User: A lone phenylalanine sits beside a histidine-rich helix on this target, an SGNH domain-containing protein from Nocardia sp. NBC_01377. How does a 67-residue minibinder meet that surface?

Target: MTPSATASTSSPPTYGTVIEENRRRVPRAHIVMVGCPTAVREGGCPDVQPMAASAATYLQSEIDQLDTGMARQAAPHGATFIDVSESTFAHDICAGPQSWMVGALPVSADAPVPMHPTHESHRDTADRIVEAHTADGRPAAFERSNCARRAGNNSHR

Starting binder: RFDDRDEVIIRYLGGGLLIVALYDEYEKAWDVVINYRGRRYEARVEAKSEDELIRKSVERLREFLER

Predicted starting complex, target first:
């Protein structure tokens, strides 16, 4: 039912290659790389989420590395990186009622995926995209992976 | 190899109409923000294609505007 919530290292492919594939498909589109929401504050919150402080710090550092990779590859390939880590910083899994991220434990049968963004996070991301989008009118292509899941489990399926 | 699909659709339809949709794997539906002439509208839309998503989003916008 619920996929693994265990944190693990990330092994993302080359973002530049993905950007160029999308450009080939839609040669005049704005290509947008959407970053990862903040998942867990440094040191975590052991009395709120069942995650050791070192595991929380490691997981967030892996997510930050994904963001850095996307951001670094965006400009050389003519893409725009949309940072959502700042706007979501106060809304990590430790934020209680103000969280925009489902925590490390499944919350119901209807929510079997831990560490996934809520619809508040989606709205925030859409707002960041609207702010960044010009009146160009060209279609946008984007690349984003499930940041928490990719950072936590990059290898075995 | 990515198993995650593109989960964001961004469409500018002219006339100041921008639709941005993010897929919610939980609910199997799209969280949609519509910016129309500087005003922000929200909808949740079930759709199996981009064309259906856009059509339904525009229908939701029309409903908002009829108030």
């Amino acid at each position: 039912m619920t996929p693994s919530a265990t944190a693990s290292t990330s092994s993302p492919p080359t973002y530049g290659t993905v950007i160029e594939e999308n450009r080939r498909r839609v040669p005049r589109a704005h290509i947008v790389m959407v970053g990862c929401p903040t998942a867990v504050r440094e040191g975590g919150c052991p009395d709120v989420q069942p995650m050791a402080a070192s595991a929380a710090t490691y997981l967030q550092s892996e997510i930050d590395q994904l963001d850095t990779g996307m951001a670094r590859q965006a400009a050389p390939h003519g893409a725009t990186f949309i940072d959502v880590s700042e706007s979501t910083f106060a809304h990590d899994i430790c934020a209680g009622p103000q969280s925009w991220m489902v925590g490390a434990l499944p919350v119901s049968a209807d929510a079997p995926v831990p560490m996934h963004p809520t619809h508040e996070s989606h709205r925030d991301t859409a707002d960041r995209i609207v702010e960044a989008h010009t009146a160009d009118g060209r279609p946008a292509a984007f690349e984003r992976s499930n940041c928490a899941r990719r950072a936590g489990n990059n290898s075995h399926r | 190899r990515f198993d995650d699909r593109d989960e964001v659709i961004i469409r500018y339809l002219g006339g100041g109409l921008l639709i941005v949709a993010l897929y919610d794997e939980y609910e199997k539906a799209w969280d949609v923000v519509i910016n129309y002439r500087g005003r922000r509208y929200e909808a949740r839309v079930e759709a199996k294609s981009e064309d259906e998503l856009i059509r339904k989003s525009v229908e939701r916008l029309r409903e908002f505007l009829e108030r």

Advisor: It lays a four-stranded sheet across the target helix running from His119 to His133, with one edge reaching the target's Phe142. Every structure and binding outcome here is computed, and none is backed by experiment. Residues numbered above 100 belong to the target, and the rest, including all swaps, to the binder.

User: The first step is Asp4→Glu/Tyr12→Met/Leu22→Phe. Asp4 grazes Ser145, Tyr12 rests on Gly137, and Leu22 lies against His122, Thr125 and Ala126. What happens?

Advisor: The variant is predicted to bind worse than the start. Glu4 has no lasting contact, Met12 meets His133, and Phe22 misses Ala126. The binder shifts, pulling Tyr26 off His116. The ring may be too bulky, but no swap is tested alone.

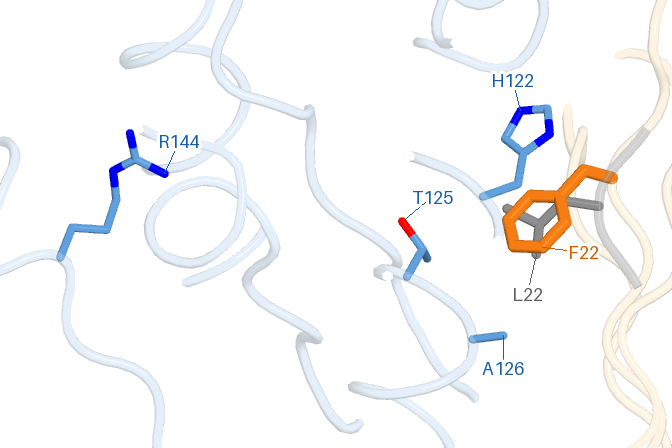
Leu22→Phe near His122, Thr125, Ala126 and Arg144, with the old side chain gray, the new one orange and target residues blue. These views use one predicted model apiece and draw its polar contacts as dashes; only those that persist from model to model count as bonds in the text.

User: What about Phe64→Met, at a helix position with no steady target contact?

Advisor: Predicted binding is about the same. Met64 also stays clear of the target, which probably explains it, although the binder moves and Tyr26 loses a hydrogen bond to the Val113 backbone.

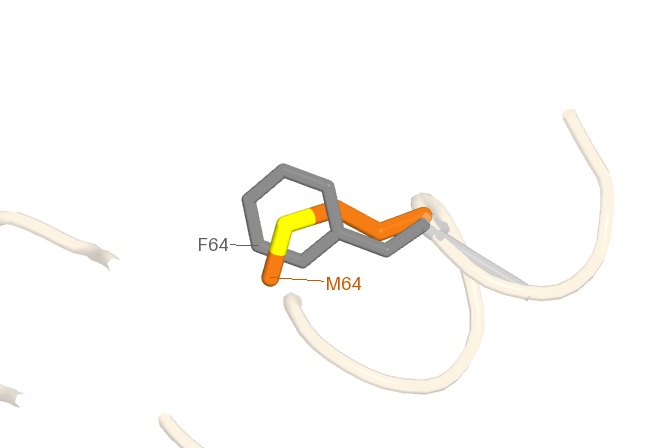
Phe64→Met, with the old binder overlaid on the new pose and no target residue close enough to draw.

User: Tyr23, on the second strand, only brushes His122. How does Tyr23→Val fare?

Advisor: It is predicted to impair binding severely, and no reliable placement emerges. So faint a contact cannot explain that; the tyrosine may support the binder's own fold.

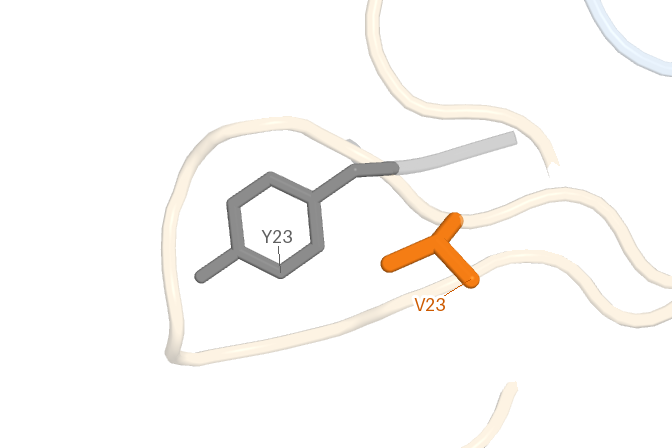
Tyr23→Val overlaid on the earlier pose, with no target residue within drawing range.

User: Glu42, on the fourth strand, packs against Arg123 and forms a salt bridge with it. And Glu42→Trp?

Advisor: This is predicted to bind worse. Trp42 still touches Arg123 but cannot pair with its charge, a likely cause. The shifted binder also brings Arg40 near the like-charged Arg128.

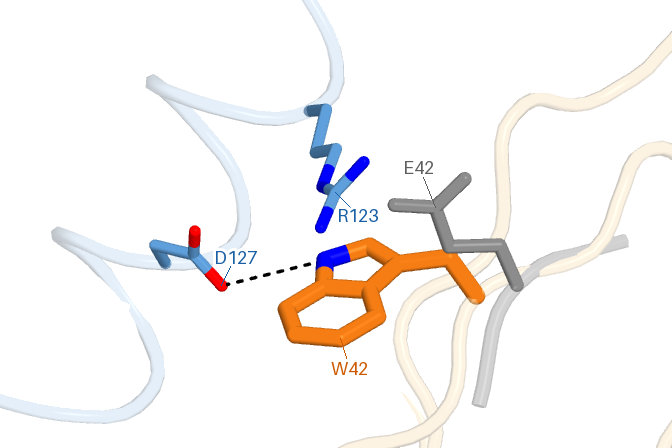
Glu42→Trp beside the target's Arg123 and Asp127.

User: Next is Val8→His/Ile10→Phe/Tyr26→Arg. On the first strand, Val8 touches Phe142, and Ile10 touches Ile129 and Ala140. Loop residue Tyr26 lies along Ala111, Pro112, Val113 and His116, making hydrogen bonds there.

Advisor: That combination is predicted to bind far worse, with no trustworthy pose. Larger rings may crowd the first strand while the loop loses its aromatic contact, but the effects cannot be separated.

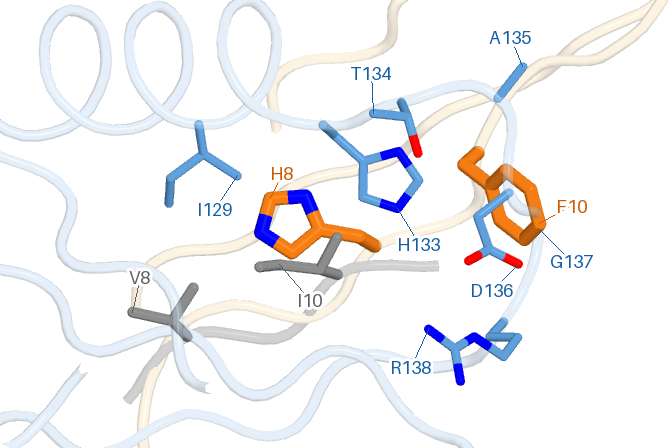
Ile10→Phe and Val8→His overlaid on the earlier pose, near Ile129 and His133 through Arg138.

User: What does Tyr12→Asp do to the first-strand position that rests on Gly137?

Advisor: It is predicted to improve binding, and this design becomes the current lead. The binder repositions, with Asp12 touching His133 and hydrogen bonding to it. A short carboxylate seems to suit this histidine, offering a polar interaction that Met12 lacks.

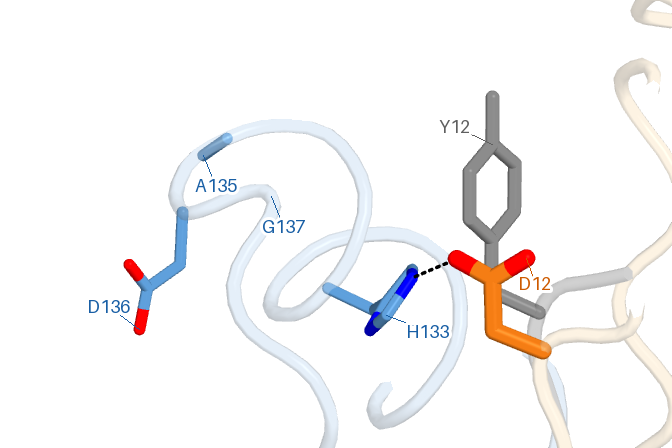
Tyr12→Asp near His133, Ala135, Asp136 and Gly137.

User: Then comes Glu7→Asn/Ile10→Val/Arg44→Ile. Loop residue Glu7 skims Phe142, Arg144 and Asn146, Ile10 starts out on Ile129 and Ala140, and fourth-strand Arg44 hydrogen bonds to His119.

Advisor: The result is predicted to bind better, so all three join Asp12 in the current lead. Asn7 lies against Arg144, with hydrogen bonds involving both backbones. Val10 meets Phe142, Ile44 rests on His119, and the shifted Leu22 reaches Arg144. Closer seating along this edge may be the gain, though no single swap can be credited.

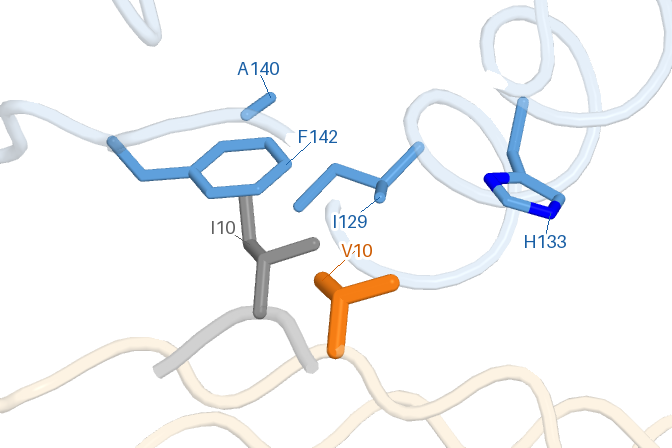
Ile10→Val among Ile129, His133, Ala140 and Phe142.

User: Second-strand Leu22 now contacts His122, Thr125, Ala126 and Arg144. What of Leu22→Asp?

Advisor: Predicted binding is far worse. Asp22 gains a hydrogen bond to His122 and a salt bridge to Arg144, but it leaves Ala126, and the bonds from Asn7's backbone to Arg144 and from Asp31 to His122 disappear. The new polar contacts apparently cannot replace leucine's close, nonpolar fit.

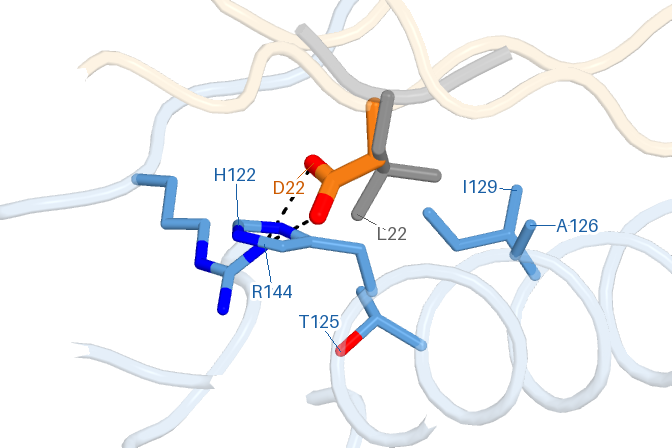
Leu22→Asp with His122, Thr125, Ala126, Ile129 and Arg144.

User: And Tyr26→Arg alone? In the current lead, the tyrosine leans on Val113 and His116.

Advisor: It is predicted to impair binding. Arg26 keeps only His116, suggesting that a flexible, charged chain covers this target loop less well than a ring.

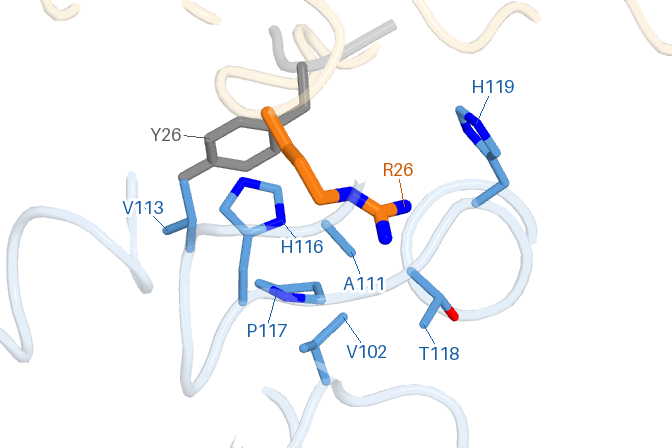
Tyr26→Arg near Ala111, Val113, His116 and His119.

User: Its loop neighbor Glu25 hardly reaches Asn146 and Arg149. Does Glu25→Asp matter?

Advisor: The prediction is essentially unchanged, and the current lead stays. Asp25 just grazes His116, so either acid seems peripheral.

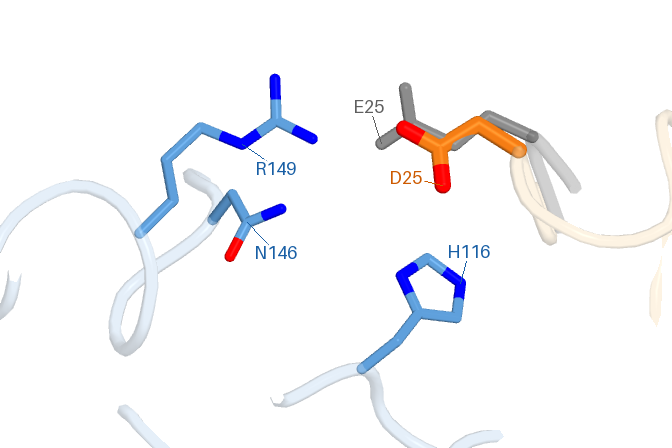
Glu25→Asp with His116, Asn146 and Arg149.

User: Consider Arg5→Tyr/Leu18→Thr/Glu42→Asp. Loop residue Arg5 pairs with Glu143, second-strand Leu18 covers Val130 and His133, and Glu42 pairs with Arg123.

Advisor: Together they are predicted to impair binding greatly. Tyr5 merely brushes Asn146, Thr18 makes no stable contact, and Asp42 touches Arg123 without a salt bridge. Asp12 also leaves His133 as the binder moves. Any of these losses could contribute.

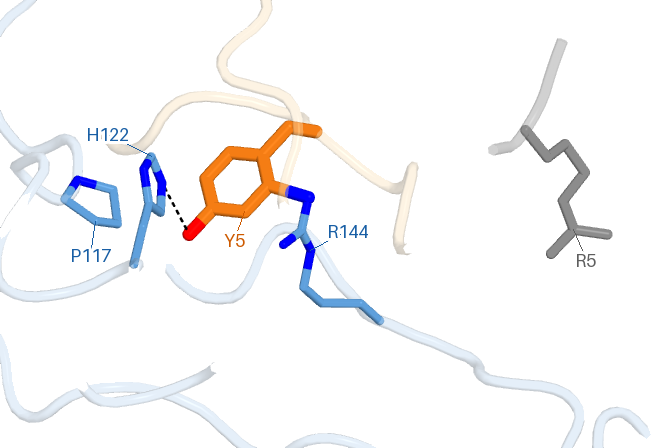
Arg5→Tyr, with the old binder overlaid on the new pose, and the target's Pro117, His122 and Arg144.

User: How about Val10→Ala/Leu22→Met/Tyr26→Glu? Val10 sits on Phe142, Leu22 spans the helix and Arg144, and Tyr26 covers Val113 and His116.

Advisor: This variant is predicted to bind much worse. Ala10 retains Phe142, but Met22 loses Arg144 and Glu26 touches only Ala111. Asn7's backbone bond goes too, so the binder probably loosens in several places at once.

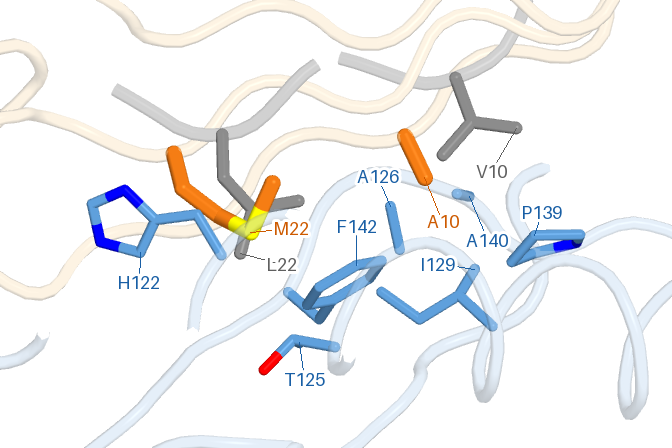
Leu22→Met and Val10→Ala near His122, Thr125, Ala126, Ile129 and Phe142.

User: Val33, on the third strand, sits against Arg123 and Ala126. What follows from Val33→Trp?

Advisor: A large drop in binding is predicted. Trp33 adds His119 and His122 to its contacts, but the binder shifts, Leu22 leaves Arg144 and Asn7 loses its backbone bond. The big ring likely props the sheet away from its other partners.

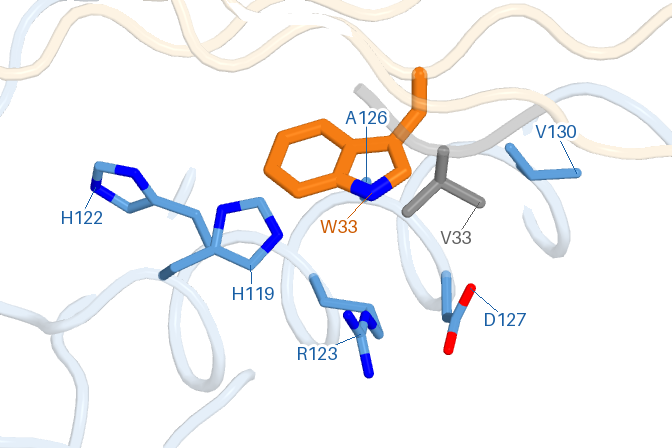
Val33→Trp against His119, His122, Arg123, Ala126, Asp127 and Val130.

User: And Leu18→Ile, where the leucine covers Val130 and His133?

Advisor: It is predicted to bind about equally well, so the current lead keeps leucine. Ile18 gives up Val130 but holds His133, and a similarly sized hydrophobic side chain appears sufficient.

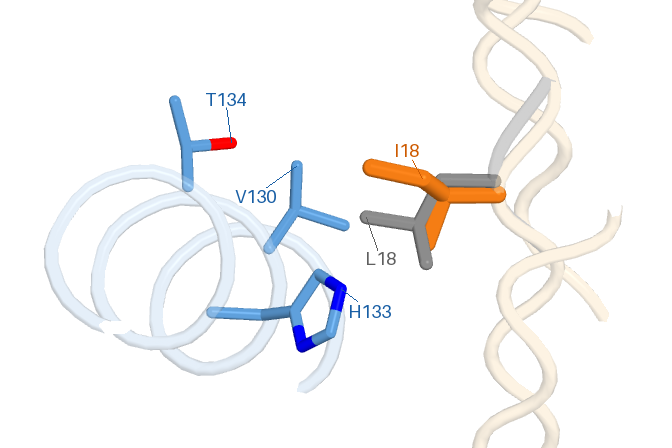
Leu18→Ile beside Val130, His133 and Thr134.

User: Take Leu22→Ile/Tyr26→Phe/Asp31→Glu. Leu22 and Tyr26 sit as before, and third-strand Asp31 hydrogen bonds to His119 and His122.

Advisor: These are predicted to impair binding sharply. Phe26 preserves the loop contacts, but Ile22 reaches only His122, and Glu31 trades both hydrogen bonds for a salt bridge to Arg123. Asn7's backbone bond is lost as well. The contacts point toward positions 22 and 31 without isolating either.

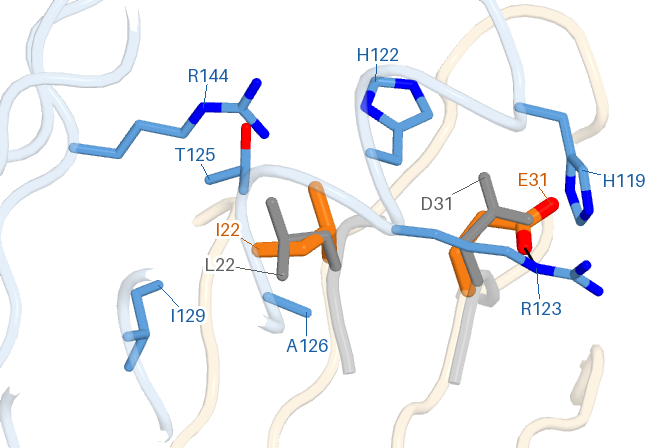
Leu22→Ile and Asp31→Glu near His119, His122, Arg123, Thr125, Ala126 and Arg144.

User: What about Asp12→Phe/Tyr26→Arg/Asp31→Asn? The old residues all meet histidines: His133, His116, and the His119 and His122 pair, respectively.

Advisor: The design is predicted to bind far worse and has no dependable placement. Arg26 is already unfavorable alone, and removing both carboxylates may compound that.

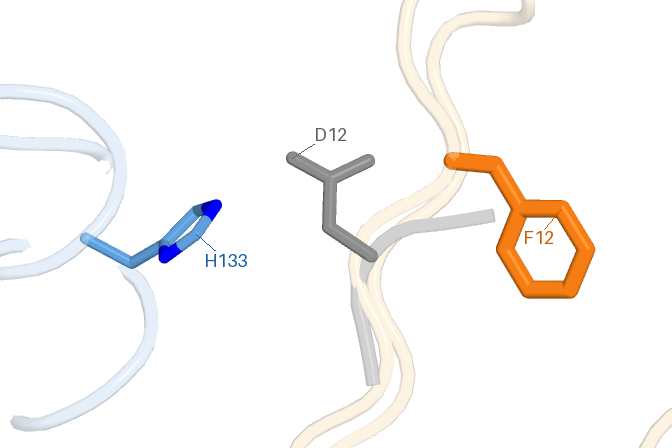
Asp12→Phe overlaid on the earlier pose, next to His133.

User: Fourth-strand Arg40 forms a salt bridge with Asp127. What does Arg40→Glu do?

Advisor: It is predicted to bind worse. Glu40 finds a salt bridge with Arg123 but sits close to the negative Asp127, and Asn7's backbone bond disappears. Repulsion plausibly outweighs the new pairing.

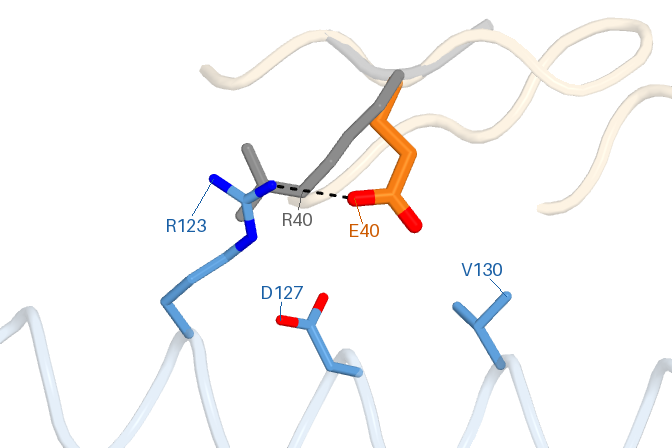
Arg40→Glu, with the old binder overlaid on the new pose, near Arg123, Asp127 and Val130.

User: Which design comes out best, and what does this target want?

Advisor: The best carries Glu7→Asn/Ile10→Val/Tyr12→Asp/Arg44→Ile. It is predicted to bind far better than the start, with a confidently modelled interface.

Final binder: RFDDRDNVIVRDLGGGLLIVALYDEYEKAWDVVINYRGRRYEAIVEAKSEDELIRKSVERLREFLER

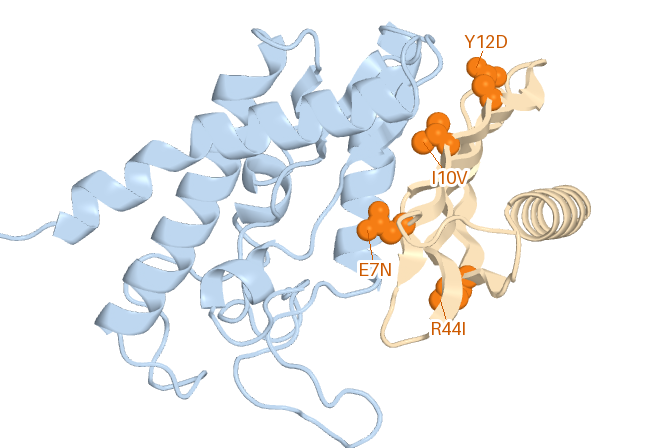
The final complex, with the target pale blue, the binder pale orange and side chains that differ from the start as orange spheres.

The predictions favor moderately sized nonpolar side chains against the helix: Leu22 across His122, Thr125 and Ala126, Val33 beside it, and leucine or isoleucine at 18. Val20 also lies there, though it is never varied. The best design sets Val8 and Val10 on Phe142, Asn7 along Arg144 and Ile44 on His119, with their separate contributions unresolved.

Around that center, the predictions favor Asp12 for His133, Arg40 for Asp127, Glu42 for Arg123 and a ring such as Tyr26 over Val113 and His116. Asp31 and Arg5 supply further polar contacts but are changed only in combinations. Tyr23 is worth keeping despite its slight side-chain contact, while positions 25 and 64 tolerate the conservative swaps tried.

They disfavor an acid at 22 or 40, tryptophan at 33 or 42, and arginine at 26. On this surface, a new salt bridge or a broader contact is a poor trade when it comes with a looser hold on Arg144.